# A nanobody on LolB: reading an interface round by round

The target is LolB, an outer-membrane lipoprotein from Nevskiaceae; the sequence may cover one domain of it: MKSRLIMTMAALTLLGGCAGMVRKNEPKTAEDHWDVRSEQLQKIDRFLMQARGSYGRLVPVKTDLRWQQNADGSFDLRVAGPFGIGATTITGTPDNVQVRSRGNTYQSNNPEQWIQDKMGWTLPLAGLRFWILGMPSPHSDADIDLDREGRVLTLEQDGWTLNYTEYQKAGSHQLPRKFDVSNSDVKLKIVVDSWNDLP

The binder is a nanobody of 117 residues, numbered sequentially along the chain rather than by an antibody scheme. It starts as: QVQLVESGGGLVQAGDSLRLSCAASGRYTIFSEMGWFRQAPGKERERVASIKFLLGTTDYADSVKGRFTISRDNAKRTLYLQMNTLKPEDTAVYYCAARRLKKPWYWGQGTQVTVSS

Predicted structure:
Amino acid sequence: MKSRLIMTMAALTLLGGCAGMVRKNEPKTAEDHWDVRSEQLQKIDRFLMQARGSYGRLVPVKTDLRWQQNADGSFDLRVAGPFGIGATTITGTPDNVQVRSRGNTYQSNNPEQWIQDKMGWTLPLAGLRFWILGMPSPHSDADIDLDREGRVLTLEQDGWTLNYTEYQKAGSHQLPRKFDVSNSDVKLKIVVDSWNDLP
Amino acid sequence: QVQLVESGGGLVQAGDSLRLSCAASGRYTIFSEMGWFRQAPGKERERVASIKFLLGTTDYADSVKGRFTISRDNAKRTLYLQMNTLKPEDTAVYYCAARRLKKPWYWGQGTQVTVSS
Repeated sequence: MKSRLIMTMAALTLLGGCAGMVRKNEPKTAEDHWDVRSEQLQKIDRFLMQARGSYGRLVPVKTDLRWQQNADGSFDLRVAGPFGIGATTITGTPDNVQVRSRGNTYQSNNPEQWIQDKMGWTLPLAGLRFWILGMPSPHSDADIDLDREGRVLTLEQDGWTLNYTEYQKAGSHQLPRKFDVSNSDVKLKIVVDSWNDLP
Repeated sequence: QVQLVESGGGLVQAGDSLRLSCAASGRYTIFSEMGWFRQAPGKERERVASIKFLLGTTDYADSVKGRFTISRDNAKRTLYLQMNTLKPEDTAVYYCAARRLKKPWYWGQGTQVTVSS
């Protein structure tokens, strides 16, 4: 088996690519980069995200966020004010969650509506699971603008607008560091401090 | 913004094939939907084929089903329309189109396709 022949062909491409090969081939487009990137992002089925956020438009409320995503689709989301004050934990699946707040435990099979009704938060959980990774949710159409490296700069989906202002290295991935999520009523600003437990 | 430029039109005989190309340039936008429309003289512009970006679903006018195929090549930023078994009634100006969610279509300048019997 001549595996050196394959590497030699690749090396010749690199050697010829200093001026000649690169000049003859069209550069990889941002869209082509996004094709590769989006396939890699779709494989991320687990993570631990720790972030700081703010919620609101006029007088934003500061929060700490911890999102544990499991490969089976279950999750554990903790939202707390400074120093852990007022911690609320949401655990379960997109279709059925347990909410713990102020020593009480609640169940809901419609978590986004329940959170809106009981807590007054508009929290797009179904979309956020994907948007925090810098990708659209796979369940609806979206509009995406890319940077030259094929990373999402802006995203519109399900009536929400996202702006990704900063990316960071997270294991072998490039994942969001700073972004906002907004609609006509609310704005979430998120700064991700760490990404862990990535596959 | 994004510019759309069609090419590949021309004069052909009935039964022939053509491949139309639509090159995008400018901003690196992934539109929610792209497509091909056509307008024959004296008629209204009609959708021929379209493709939704994330869902991958395609839609074709009944008059072209089984003959025409829409496809996309992101490495070249190009949308294609493969037109097989062309008929004289396929004669029209063909337009590439793209749109963002809930926005009007954004059009190219068009390319003429003429199919003689």

Every binding effect described here, like every structure, is computed, not measured.

The site on the target combines a helical stretch (A30, E31, D32, W34, D35), strand residues (D143 to L146, T154, E156) and nearby loops (K28, T29, P136, P138, S140 to A142, D147, R148). It is rich in acids, with nonpolar patches between them. In the starting model, binder residues R27, K52, R77 and R100 form salt bridges with target residues D145, D141, E31 and D145 respectively. In CDR1, Y28 and I30 pair backbone to backbone with the target's L146 and I144, while their side chains pack nearby. L54 rests on P136 and A142, and L101 on D141, A142 and D143. The starting design is the first baseline; a design replaces it only when its computed binding is higher.

**Round 1.** The edits are E33A and K52R in CDR1 and CDR2, and L101I in CDR3. Computed binding goes up, and all three carry forward. Position 33 has no steady target contact before or after. R52 keeps the salt bridge with D141, and I101 keeps the packing and the backbone H-bond to D143 that L101 had. The binder's S32 gains an H-bond to D143. Losing E33's negative charge may help opposite so acidic a surface, but the three edits cannot be separated.

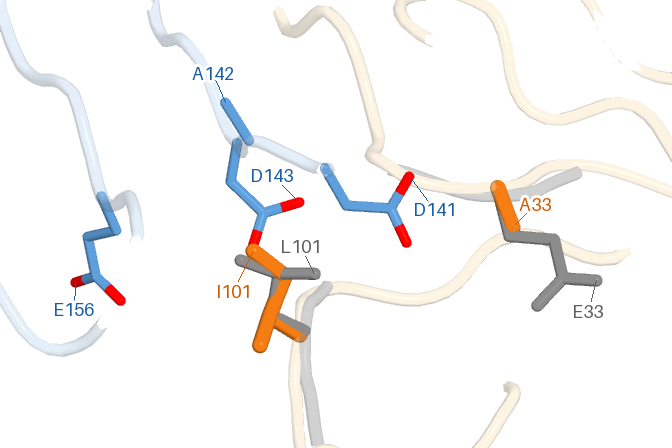
Binder edits L101I and E33A near target residues D141, A142, D143 and E156; old side chains are gray, new ones orange and target residues blue. These views use one predicted model apiece and draw its polar contacts as dashes; the text goes by what most predictions agree on, which may be fewer bonds.

**Round 2.** Three CDR1 edits come together: R27V, Y28F and I30R. Computed binding falls sharply, so the baseline stays, and the model no longer settles on a reliable placement. In the baseline, R27 bridges to D145, Y28 packs on A30, E31, L146 and R148, and I30 packs on E31, W34, I144 and L146. One plausible problem is I30R, which puts a charge among mostly nonpolar neighbours, though the trio hides each edit's share.

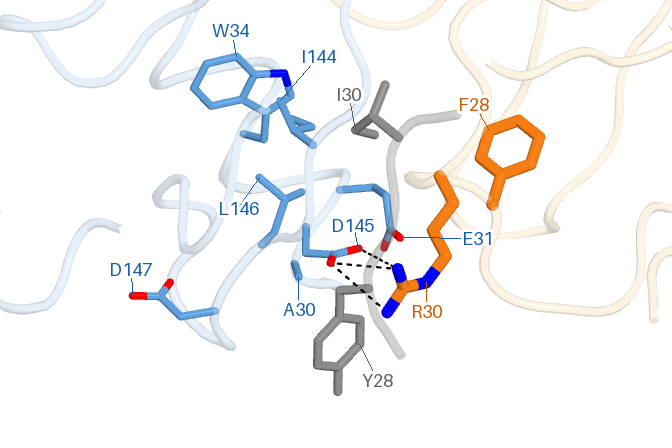
Binder edits I30R and Y28F, with target residues including E31, W34, I144 and L146.

**Round 3.** Next come R27F and T29D in CDR1, with L54I in CDR2. Computed binding drops steeply, the baseline is unchanged, and again no dependable pose emerges. Before the edits, R27 has its salt bridge with D145, T29 an H-bond to the same acid, and L54 its packing on P136 and A142. T29D may hurt by setting a negative charge near D145, but nothing here isolates it.

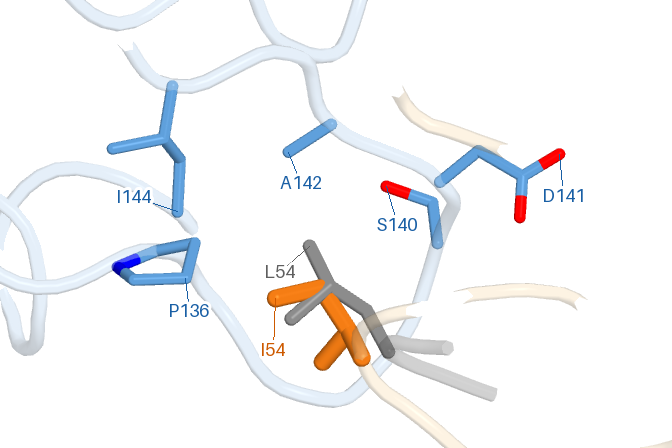
Binder edit L54I, laid onto the earlier design's pose, near target residues P136, S140, A142 and I144.

**Round 4.** A single CDR1 edit, S32T, is tried. It costs a great deal of computed binding, and S32 stays in the baseline. There, S32 makes H-bonds to the target's D143 through both its backbone and its side chain. T32 has only slight contact with D141, A142 and D143, and the whole pose moves. Threonine keeps the hydroxyl, so its extra methyl group may be what fits poorly.

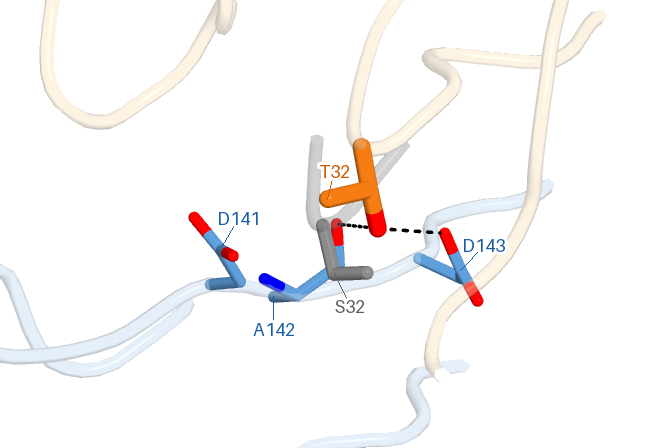
Binder edit S32T beside target residues D141, A142 and D143.

**Round 5.** The edit is F53P, in CDR2. Computed binding goes up, and P53 joins the baseline. Neither side chain touches the target steadily, so direct contact does not explain the gain. Elsewhere, S32 gains a backbone-to-backbone H-bond with A142, and L54 now also packs on I144. Proline is more rigid than phenylalanine and may favour a helpful loop shape, but that is only an inference.

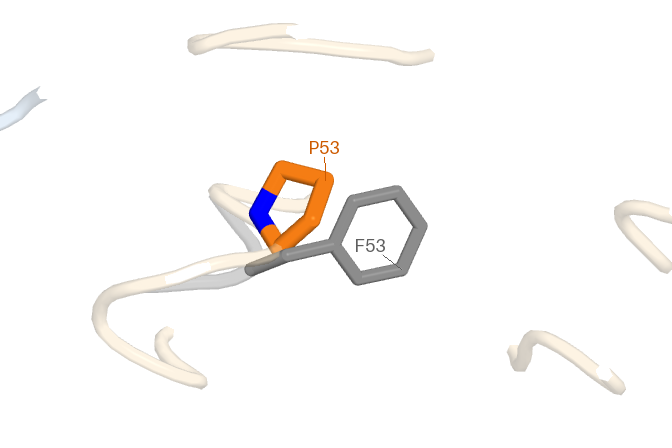
Binder edit F53P; no target residue lies close enough to be drawn.

**Round 6.** F31P changes a CDR1 residue that has only slight contact with A142 and D143. Up goes computed binding once more, and P31 is carried forward. The direct contact remains slight. Around it, T29's side chain gains an H-bond to the backbone of I144, R100 adds a salt bridge with D143, and I101 reaches E156. S32 gives up its H-bonds to A142 and D143. Proline's rigidity may again matter, though the contacts cannot prove it.

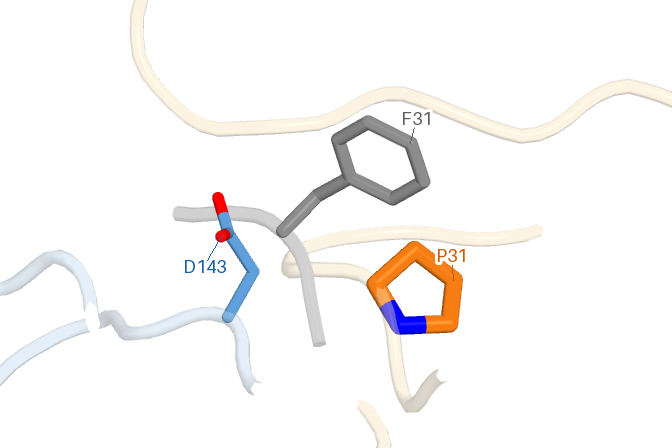
Binder edit F31P near target residue D143.

**Round 7.** P53Y and L55T in CDR2 are combined with I101R in CDR3. Computed binding plunges, and the baseline holds. Y53 gains an H-bond to W34, but T55 loses L55's packing on S140 and D141. R101 keeps the backbone H-bond to D143 and packing on D141, yet no longer packs on A142, D143 or E156. L54 shifts from A142 and I144 towards P138 and S140, and R100 loses its bridge to D143. Lost nonpolar packing is a likely factor, with no way to assign it to one edit.

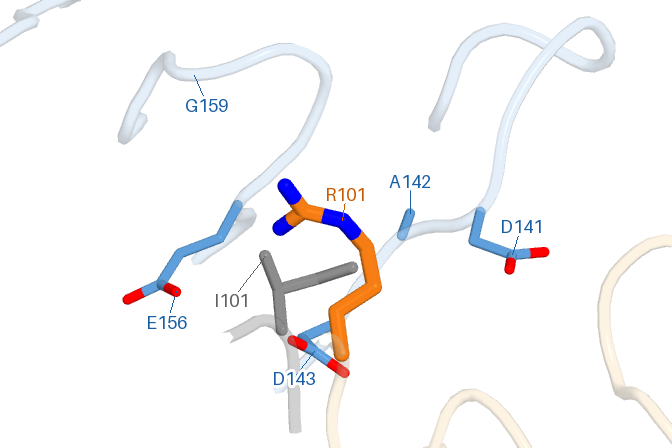
Binder edit I101R, with target residues D141, A142, D143, E156 and G159.

**Round 8.** L54K stands alone in CDR2. Computed binding goes down heavily, so L54 remains. The leucine packs on P136, A142 and I144; the lysine keeps only P136. S32 gains a backbone H-bond to D143, while R100's bridge to D143 and I101's contact with E156 disappear. A charged side chain probably suits this largely nonpolar pocket badly.

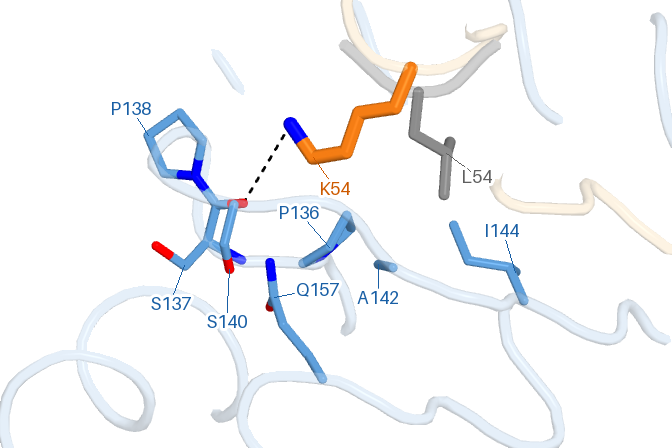
Binder edit L54K around target residues P136, P138, A142 and I144.

**Round 9.** In CDR1, T29N is the only edit. Computed binding stays level, and the baseline keeps T29. The threonine side chain makes H-bonds to D145 and to the backbone of I144. N29 has neither, but its own backbone gains an H-bond to E31. Asparagine is also small and polar, which may be why the swap is tolerated.

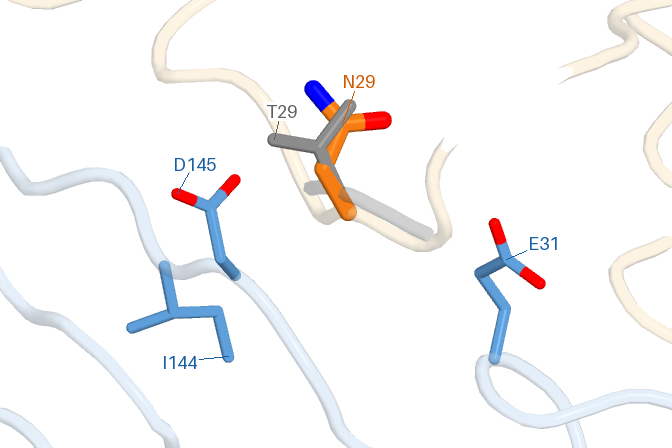
Binder edit T29N near target residues E31, I144 and D145.

**Round 10.** The same position now receives T29Y. This time computed binding goes down, by less than in the steep failures, and T29 stays. Y29 packs on D145 but loses both threonine H-bonds. N29 loses them too without a penalty, so their absence alone is a weak explanation; tyrosine's bulk is a likelier one.

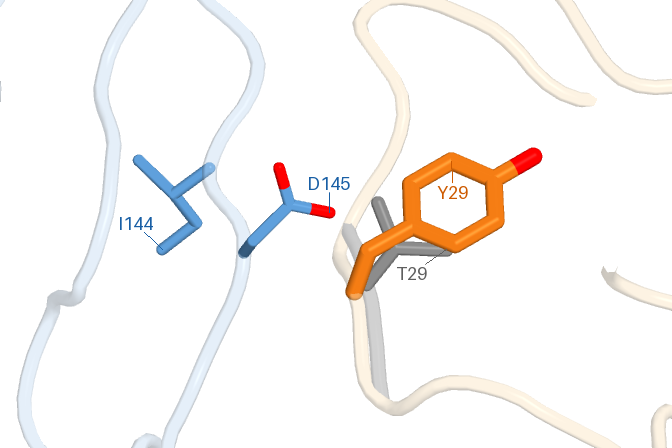
Binder edit T29Y beside target residues I144 and D145.

**Round 11.** L54I returns, this time by itself. Computed binding is essentially unchanged, and L54 stays in the baseline. I54 still packs on P136 and A142 but not I144. T29 and S32 gain backbone H-bonds to E31 and D143, and L55 trades D141 for H139. R100's bridge to D143 and I101's contact with E156 vanish, as they do with L54K, so those losses alone do not account for that edit's steep fall. Isoleucine is similar in size and equally nonpolar, which probably explains the tolerance.

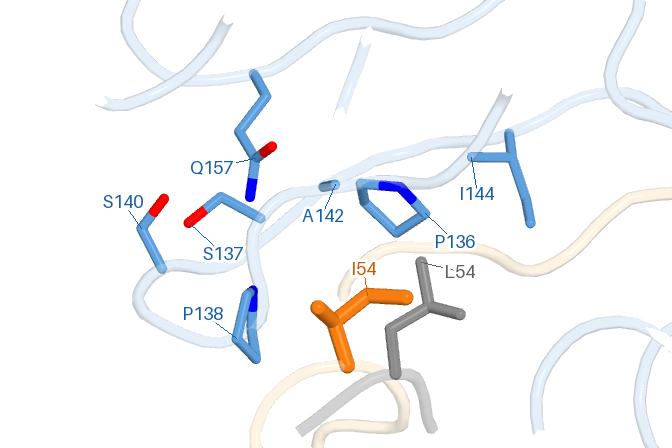
Binder edit L54I, with target residues P136, P138, A142 and I144.

**Round 12.** Y28F, seen earlier within a trio, is tested alone. It makes no real difference to computed binding, and Y28 is retained. F28 keeps every contact: packing on A30, E31, L146 and R148, and the backbone pairing with L146. The aromatic ring seems to matter more here than the hydroxyl.

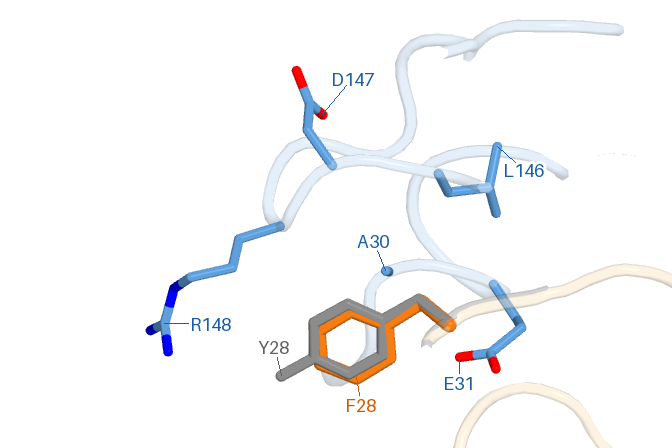
Binder edit Y28F near target residues A30, E31, L146 and R148.

**Round 13.** I30L and P31D in CDR1 are joined by G56Y in CDR2. Computed binding collapses, the baseline stands, and the pose becomes unreliable. I30 had packed on E31, W34, I144 and L146; P31 had only grazed A142 and D143; G56 had no steady contact. P31D may add repulsion near D143, but the three edits remain entangled.

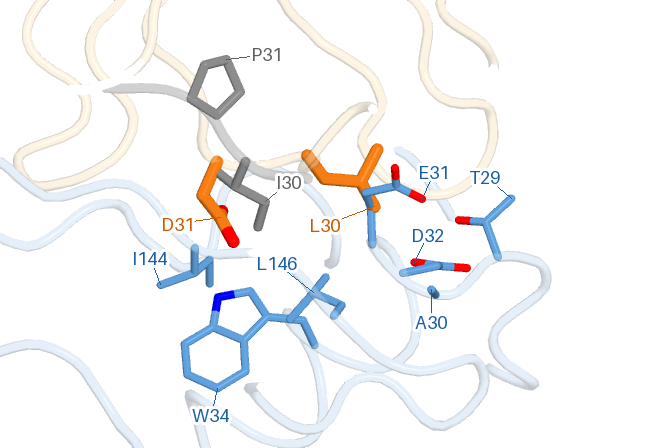
Binder edits I30L and P31D, laid onto the earlier design's pose, with target residues including E31, W34, I144 and L146.

**Round 14.** Three neighbours in CDR1 change: Y28K, T29Y and P31H. There is a large loss of computed binding, and none is kept. K28 retains the backbone pairing with L146 and packing on A30, but not on E31, L146 or R148. Y29 packs on D145 without threonine's H-bonds, and H31 makes the same slight contact as P31. The pose shifts, with L54 leaving I144 and I101 leaving E156. T29Y alone costs less, so another edit or the combination probably adds harm; losing the aromatic ring at 28 is one candidate.

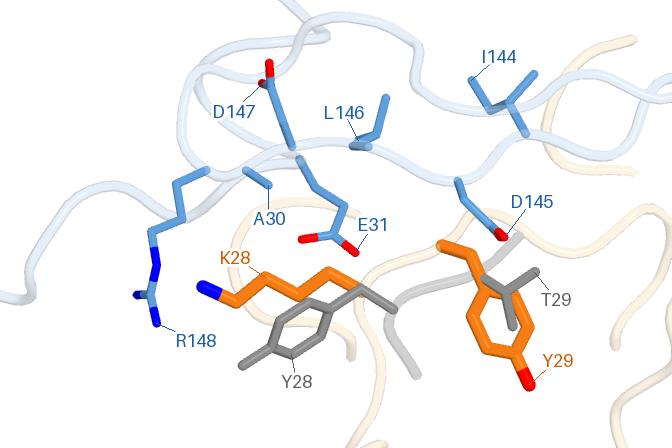
Binder edits Y28K and T29Y around target residues A30, E31, D145, L146 and R148.

**Round 15.** The edits are T29I in CDR1, L55S in CDR2 and R100H in CDR3. Computed binding again goes down by a wide margin, leaving the baseline as it was. H100 still packs on D143 but loses arginine's salt bridges with D143 and D145. I29 has only faint contacts, and S55 no steady one. S32 gains a backbone H-bond to D143, while I101 loses E156. Histidine usually carries less positive charge than arginine, a plausible weakness beside two acids, though the edits are not separated.

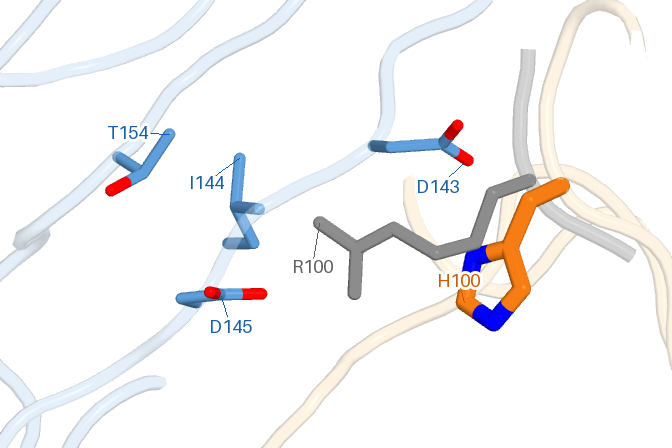
Binder edit R100H near target residues D143, I144, D145 and T154.

**Round 16.** R27K, L54R and I101E fall in CDR1, CDR2 and CDR3. Computed binding sinks far below the baseline, which is kept. K27 preserves the salt bridge with D145. R54 packs on P136 and A142 and its side chain gains H-bonds to the backbones of S137 and S140, but it loses I144. E101 keeps only the backbone H-bond to D143. S32 regains its H-bonds to D143, and R100 loses its bridge there. Like charges at E101 and D143 may repel, but the blame cannot be fixed on that edit.

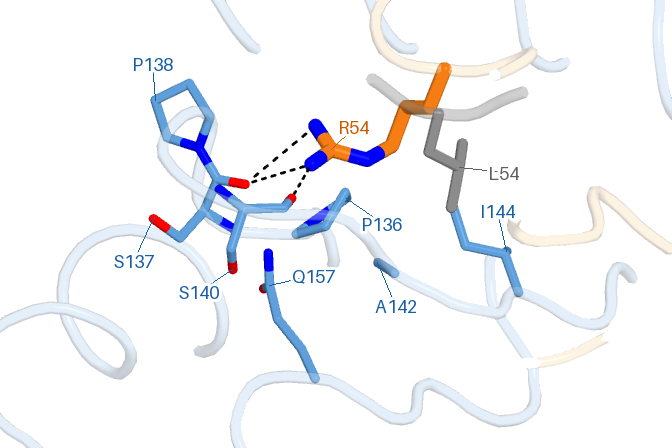
Binder edit L54R, with target residues P136, S137, S140, A142 and I144.

The best design is therefore the baseline set in round 6, carrying E33A, K52R, L101I, F53P and F31P. Its computed binding is far above the start's: QVQLVESGGGLVQAGDSLRLSCAASGRYTIPSAMGWFRQAPGKERERVASIRPLLGTTDYADSVKGRFTISRDNAKRTLYLQMNTLKPEDTAVYYCAARRIKKPWYWGQGTQVTVSS

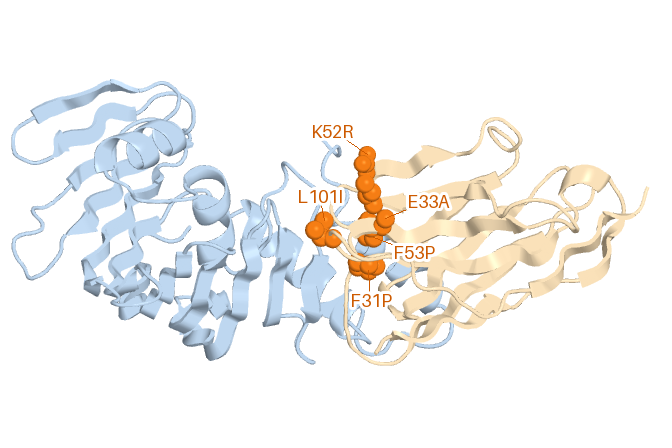
The whole final complex, with the target pale blue, the binder pale orange and the side chains that differ from the start shown as orange spheres.

**What this target wants from a binder.** The predictions favor positive side chains facing the target's acids: R27 near D145, R52 near D141, R77 near E31, and R100 near D143 and D145. R77 was never varied, and the evidence at 27 and 100 comes only from combined edits. Position 54 has the clearest lesson: leucine or isoleucine serves beside P136 and A142, while lysine alone is costly. An aromatic side chain suits position 28, with or without a hydroxyl. At 29, threonine or asparagine is tolerated and tyrosine is worse. Serine is preferred over threonine at 32, even though its H-bonds come and go.

Nonpolar residues at 30, 55 and 101 fit the modelled contacts, but replacements there were tested only in groups, so that advice is tentative. Proline at 31 and at 53 helps in single edits, for reasons the contacts leave open. What to avoid, on these predictions, is a charge in the nonpolar pocket at 54 and, more cautiously, added negative charge facing the target's acids.